The target is an anti-anti-sigma factor from Saccharothrix.

Target sequence: MNGVPEQHSPLSTRCRCEVRQGNARACIAVTGEIDLSNAEELARVVVDALRVHRPQRLRLDLDGVTFLGAAGARALLQGRIEADREGCALEIGSAGTRVEKVLALCGVRADPLPSGVRSGSV

Starting binder sequence: PNPKEEEIIELLRLFIENFRKNNNYDEEEMVDLFKDLIKDHGMTVEELRELLERVLEEMGAGGDEKLREFFERVFRRL

The predicted pose of the binder on its target:
């Protein structure tokens, strides 16, 4: 029997939440390509996790992400803004080489506030 | 602009927004990513420069000396 033709699942996510020493921590594992067709879904998944779990820390695991477009990067930046508004530390886990370049250059990995000269070793 | 250009334009816009908000950037990574963009989209270095200049003008960032100097360094290495 032939298998059903698979759809390229544009985005697959798995969210877990654990409480540790009274601190709720959530983790979302993301798999697939993140582009215009699914960036809103990613943003919704992040916001839903923040609202449902009210975590103190939320980690996005991007090891399974094979492509990150501008819309995806904007969704991650929006998620960071929303997490900050909720008092949640949003952390981006490891990602592939190309995705890491986009994350770094779009400021997803940088300290967003305050802007200014950073002290410390370069 | 065609759909491929729109994706690049939006990515450049994000880079510029981040640069203007934060001073935490990596010239080496920008060079590497611009090389990838040129290759993946079958464009020339000059075509990418033209897109960047358009984005800078649209964002009112054409007079940002630090930003211009950064991208000039990047383009010299392409």
């Amino acid at each position: 029997m032939n298998g059903v033709p698979e759809q390229h699942s544009p985005l697959s996510t798995r969210c877990r939440c654990e409480v540790r020493q009274g601190n709720a921590r959530a983790c979302i594992a993301v798999t697939g390509e993140i582009d215009l067709s699914n960036a809103e879904e990613l943003a919704r998944v992040v916001v839903d996790a923040l609202r449902v779990h009210r975590p103190q820390r939320l980690r996005l695991d991007l090891d399974g992400v094979t492509f990150l477009g501008a819309a995806g990067a904007r969704a991650l930046l929006q998620g960071r803004i929303e997490a900050d508004r909720e008092g949640c530390a949003l952390e981006i886990g490891s990602a592939g080489t190309r995705v890491e370049k986009v994350l770094a250059l779009c400021g997803v990995r940088a300290d967003p506030l305050p802007s200014g000269v950073r002290s410390g070793s370069v | 602009p065609n759909p491929k250009e729109e994706e690049i334009i939006e990515l450049l816009r994000l880079f510029i927004e981040n640069f203007r908000k934060n001073n935490n950037y990596d010239e080496e990574e920008m060079v590497d990513l611009f090389k990838d963009l040129i290759k993946d989209h079958g464009m020339t270095v000059e075509e990418l420069r033209e897109l960047l200049e358009r984005v800078l003008e649209e964002m009112g960032a054409g007079g940002d000396e630090k930003l211009r100097e950064f991208f000039e360094r990047v383009f010299r290495r392409l």

All structures and binding effects here are model predictions, so experiments might show something different.

Q: What does E7L, in the binder's first helix, do to the starting design?

A: Computed binding goes down. Binder Glu7 hydrogen-bonds to the backbone of target Ala70, which a leucine side chain cannot do. The mutant has no reliable placement on the target, possibly because it lacks this polar anchor.

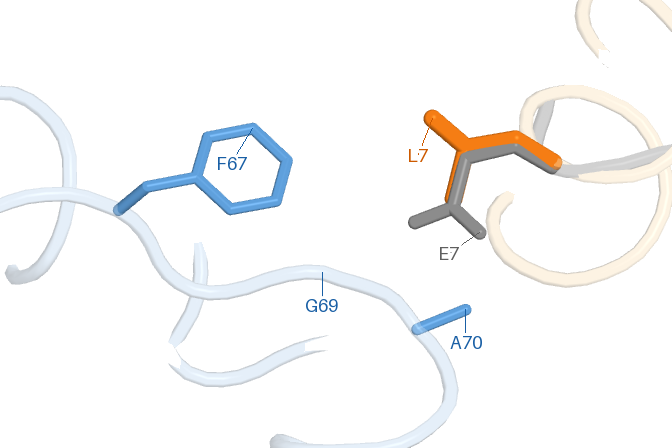
E7L near target Phe67, Gly69 and Ala70, overlaid on the earlier pose, with the old side chain gray, the new one orange and target residues blue. Each close-up shows one of several predicted models, with close polar atoms joined by dashes; the discussion ignores those that don't recur across predictions.

Q: How does L11I, one turn further along, fare?

A: The mutant is expected to be a weaker binder. Binder Leu11 rests against target Ala70. Isoleucine is similarly hydrophobic but branches closer to the backbone, which may fit this helical site less well. Its own contacts are uncertain.

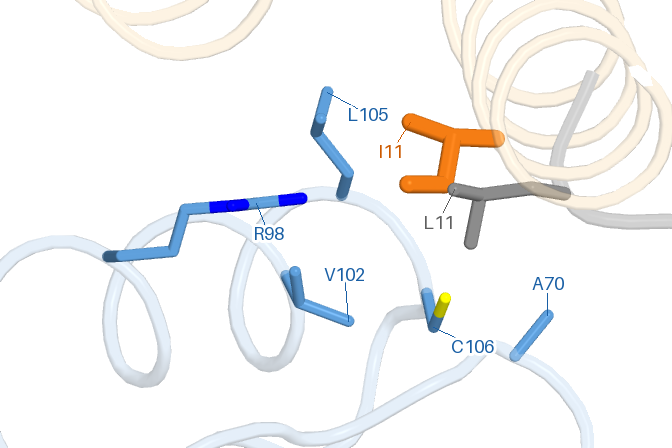
L11I with target Ala70, Val102, Leu105 and Cys106.

Q: What happens when D32Q and D36P are made together in the second helix?

A: Predicted binding is reduced. Binder Asp36 forms a salt bridge with target Lys101, which Asp32 only grazes. Proline removes the bridging charge and tends to distort helices, making it the likelier cause, but the mutations are not separated and no dependable pose emerges.

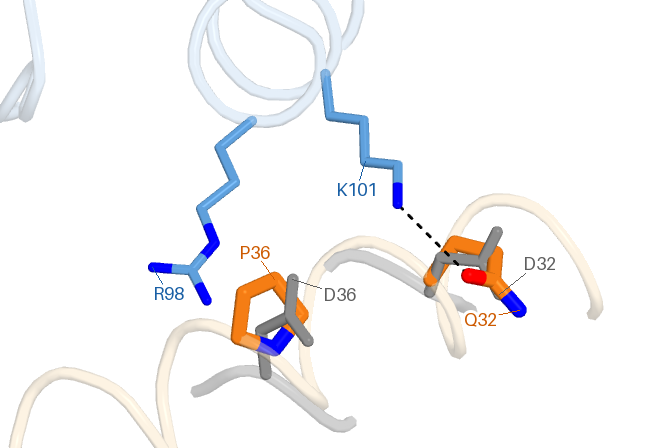
D32Q and D36P near target Arg98 and Lys101.

Q: What is the effect of E17P with L37M?

A: The pair is computed to be unfavorable. Binder Glu17 makes a salt bridge with target Arg74, while Leu37 just brushes target Arg98. The mutant cannot be placed reliably. A lost charge and a proline within the first helix could explain this, though Met37 may contribute.

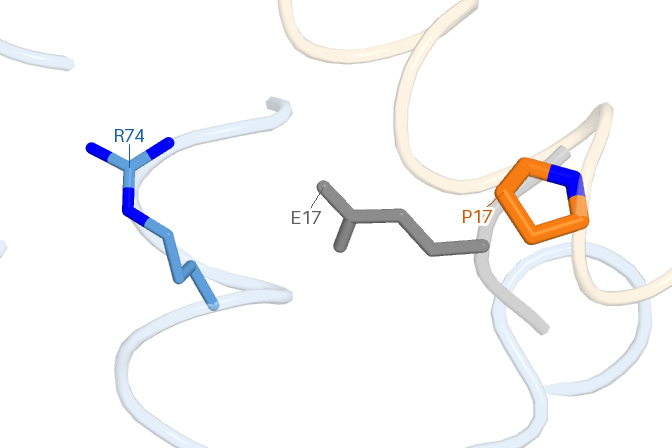
E17P beside target Arg74.

Q: How does L33N, in the second helix, affect the complex?

A: Computed binding goes up, and this becomes the best design so far. Binder Leu33 lies against target Arg98, Val102 and Leu105, whereas the polar Asn33 keeps only Leu105. Binder Lys39 also comes near the like-charged target Arg98. These contacts do not explain the gain.

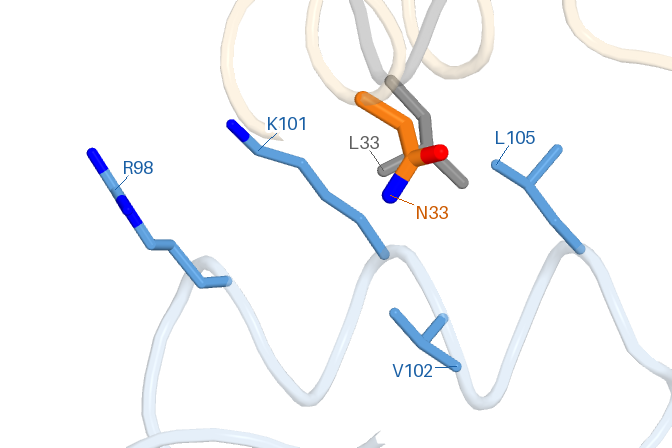
L33N among target Arg98, Lys101, Val102 and Leu105.

Q: With Asn33 in place, what do L14V and D36H do?

A: They are predicted to destabilize the complex. The shorter Val14 keeps target Arg74 and Cys106 but loses Ala70. His36 touches target Lys101 without Asp36's salt bridges to Arg98 and Lys101. The binder shifts, and although its Asp32 now pairs with Lys101, its Asn18 loses a hydrogen bond to the backbone of target Leu105. Either mutation could be responsible.

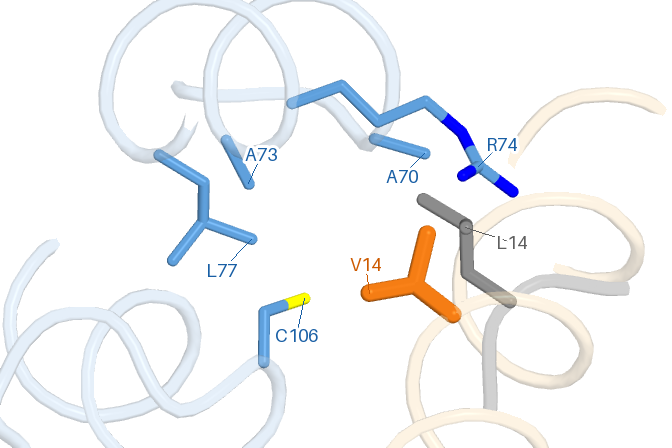
L14V with target Ala70, Ala73, Arg74, Leu77 and Cys106.

Q: What follows from combining E7Q and H41S?

A: Predicted binding is sharply reduced. In the best design so far, Glu7 only skims the target around Phe67, Gly69 and Ala70, and His41 has no lasting target contact. The mutant's pose is uncertain, and such light contacts leave the size of the loss unexplained.

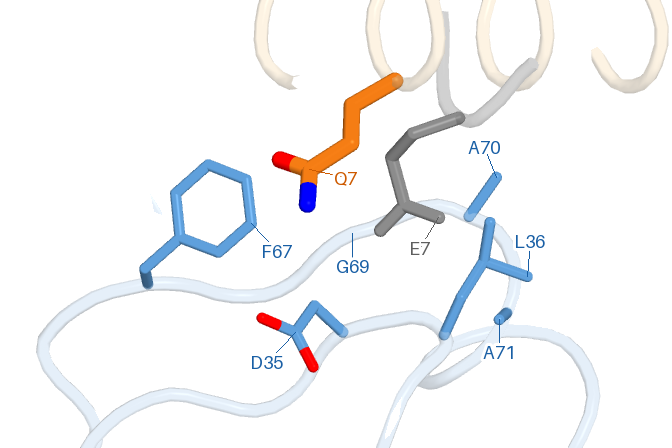
E7Q near target Asp35, Leu36, Phe67, Gly69 and Ala70.

Q: What does N33F do?

A: Predicted binding is greatly improved, and Phe33 is carried forward. Like asparagine, it contacts target Leu105, but it offers a broad hydrophobic ring. Binder Phe15 gains target Val102, binder Phe19 gains Leu105, and binder Lys39 is no longer close to target Arg98. Better hydrophobic packing plausibly outweighs the contacts lost by binder Leu14 with Ala70 and by binder Asn18 with Leu105.

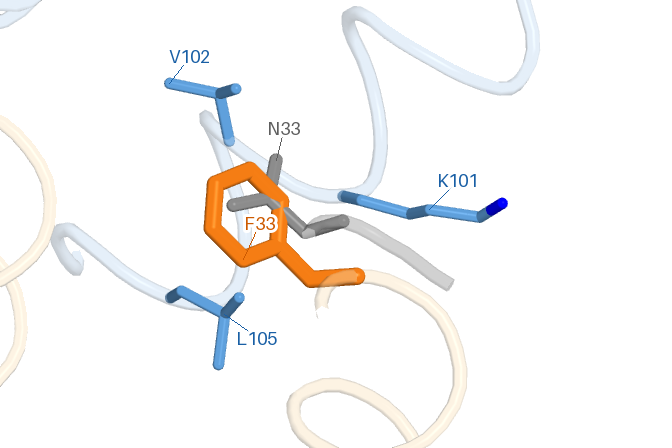
N33F beside target Lys101, Val102 and Leu105.

Q: How does the Phe33 design respond to D36E?

A: Computed binding goes down. Both acids touch target Lys101 and form a salt bridge with it, and binder Leu14 even regains target Ala70. The contacts offer no explanation, though the longer, more flexible glutamate may cost more to hold in place.

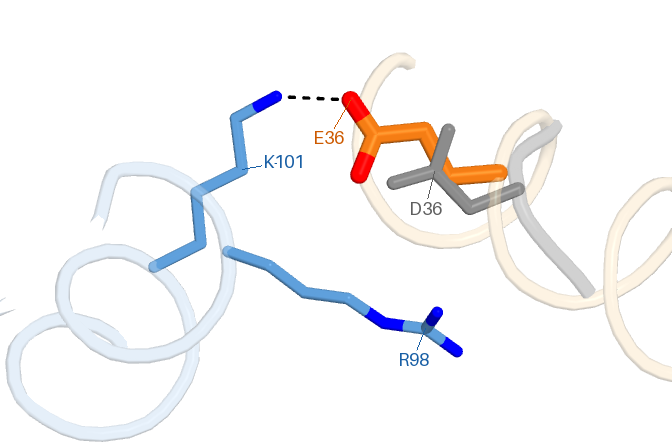
D36E near target Arg98 and Lys101, with the earlier binder laid onto the mutant's pose.

Q: What comes of F19L, in the first helix?

A: The mutation is computed to be unfavorable. Binder Phe19 reaches target Leu105, while the smaller leucine makes no consistent target contact. Binder Phe33 gains target Lys101, but Asp32 and Asp36 stop packing against that lysine, and Phe15 loses target Val102. The ring's reach seems to matter.

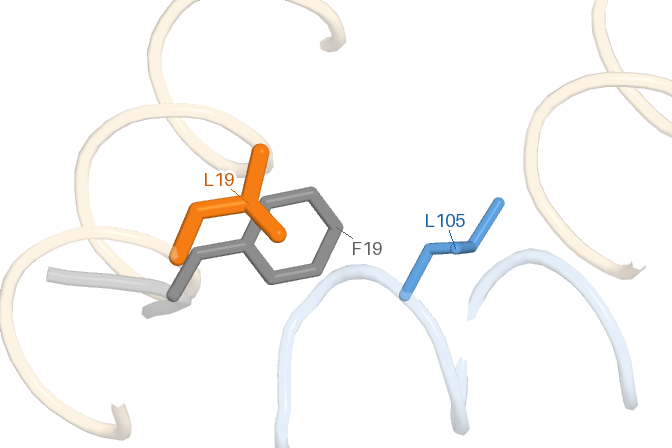
F19L beside target Leu105.

Q: And F15V, one turn earlier?

A: This mutant is expected to be a much weaker binder. Binder Phe15 spans target Val102, Leu105 and Cys106, and valine retains only Leu105, probably because it is too small to cover this hydrophobic patch. Binder Glu7 and Glu29 also lose target Phe67 and Ala104, respectively, and binder Lys39 again approaches target Arg98.

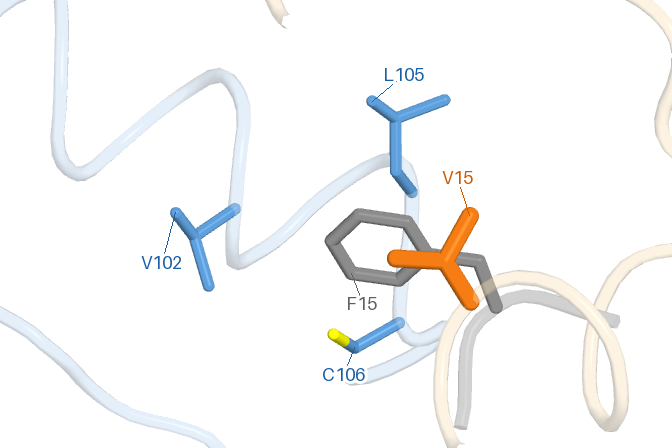
F15V with target Val102, Leu105 and Cys106.

Q: What is the result of L11Y together with N18E?

A: Predicted binding is reduced. Tyr11 keeps target Gly69 and Ala70, adds Val102 and hydrogen-bonds to the Leu68 backbone. Glu18 still touches target Cys106 but, lacking asparagine's amide donor, loses the hydrogen bond to the Leu105 backbone. Binder Phe15, Phe19 and Glu29 lose target Val102, Leu105 and Ala104, respectively. These losses may outweigh the gains, but neither mutation is tested alone.

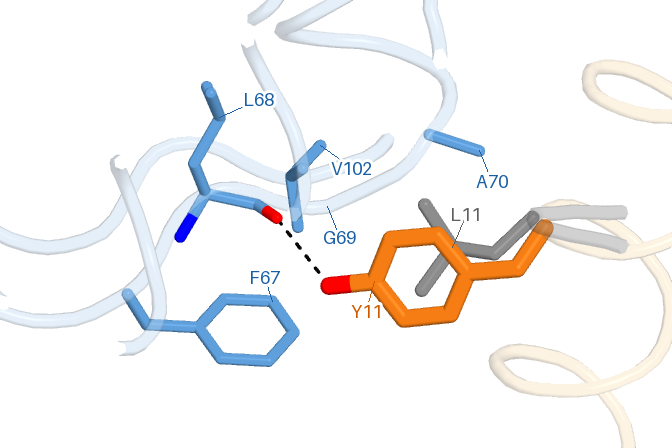
L11Y among target Phe67, Leu68, Gly69, Ala70 and Val102.

Q: How does E7R fare?

A: It is predicted to destabilize the complex strongly. Binder Arg7 forms a salt bridge with target Glu33 and still touches Phe67, but gives up Glu7's contact with Gly69 and its hydrogen bond to the Ala70 backbone. This suggests that a hydrogen-bond acceptor suits the site better than a long, positive side chain.

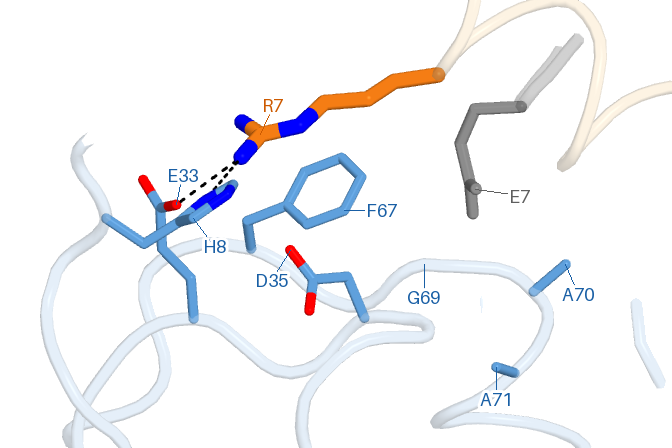
E7R near target Glu33, Phe67, Gly69 and Ala70.

Q: What happens with E7N and E29M together?

A: Computed binding goes up, and both join the best design so far. Asn7 keeps the hydrogen bond to the backbone of target Ala70, though it no longer lies against Phe67 or Gly69. Met29 meets target Lys101, Ala104 and Leu105 just as glutamate does, and may suit that largely nonpolar surface better. Binder Glu10 replaces Glu17 as the salt-bridge partner of target Arg74, while binder Leu14 regains Ala70 and Phe15 loses target Val102. The credit cannot be assigned to either mutation.

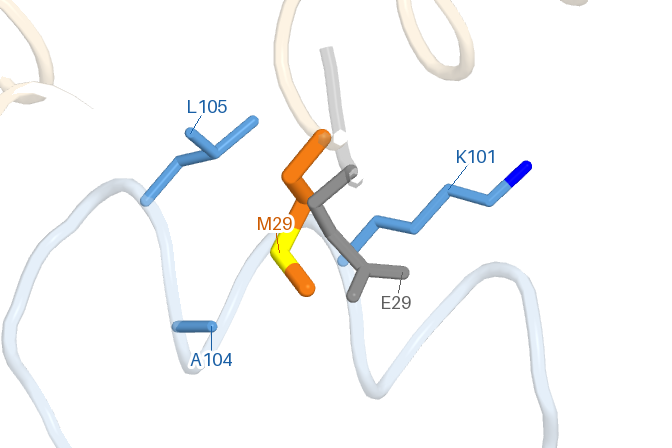
E29M beside target Lys101, Ala104 and Leu105.

Q: What do F19R and D40M do to this design?

A: Computed binding goes down steeply. Arg19 loses the phenylalanine's contact with target Leu105, and Met40 touches target Arg98 without the aspartate's salt bridge. Binder Phe33 gains target Lys101 and Val102, apparently too little to offset removing a hydrophobic contact and a charge pair at once.

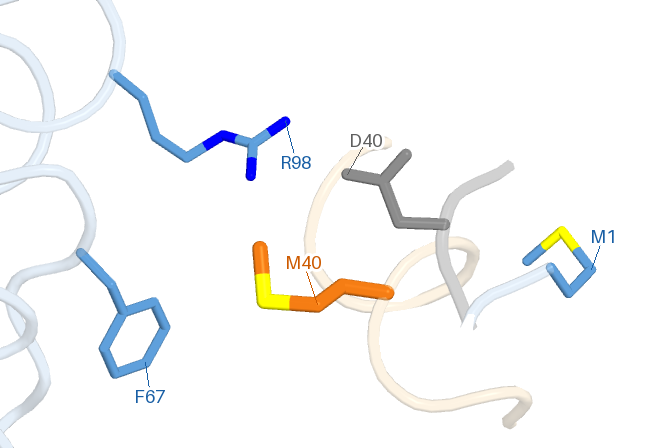
D40M with target Met1, Phe67 and Arg98.

Q: What is the effect of N22R, in the first helix?

A: Predicted binding is essentially unchanged, and the mutation is not kept. Binder Asn22 has no persistent target contact, whereas arginine reaches target Ala110 and Leu113 and hydrogen-bonds to the Asp111 backbone. The cost of ordering a flexible side chain may cancel these peripheral gains.

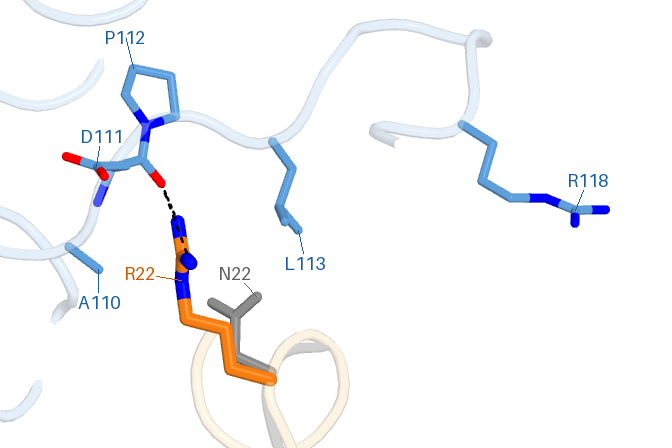
N22R near target Ala110, Asp111, Pro112 and Leu113.

The best design overall carries E7N, E29M and L33F (reached through Asn33), and is expected to be a much stronger binder than the starting design.

Final binder sequence: PNPKEENIIELLRLFIENFRKNNNYDEEMMVDFFKDLIKDHGMTVEELRELLERVLEEMGAGGDEKLREFFERVFRRL

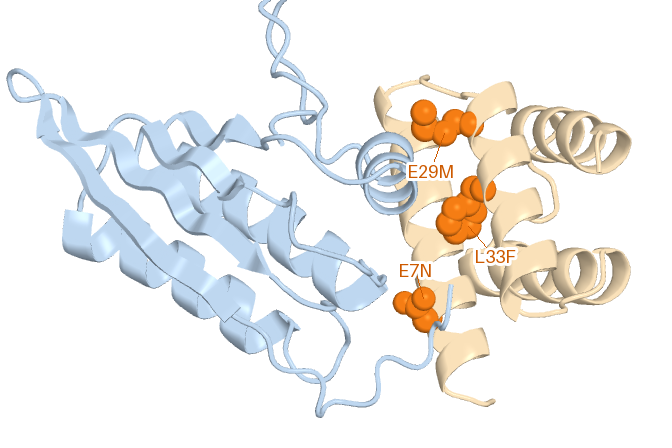
The final complex, with the target pale blue, the binder pale orange and side chains that differ from the start as orange spheres.

The predictions favor a binder that surrounds target Leu105 and Cys106 with large hydrophobic side chains: phenylalanines at binder positions 15, 19 and 33, supported by Leu14, Met29 and Met30. Phe15 and Phe33 have the strongest evidence from single mutations. Binder Leu11 covers target Ala70, while positions 7 and 18 suit polar side chains that hydrogen-bond to the target backbone at Ala70 and Leu105, as asparagine does at both. Acidic residues complement the target's positive charges, with binder Glu10 or Glu17 facing Arg74, Asp36 facing Arg98 and Lys101, and Asp40 facing Arg98.

The predictions disfavor shrinking binder Phe15 or Phe19, putting leucine or arginine at position 7, and even the conservative L11I and D36E. Double mutants that put proline in a helix or remove the acids at positions 36 or 40 also fare worse. Extra contacts alone do not ensure better predicted binding, especially when a hydrogen bond to the target backbone is lost in exchange.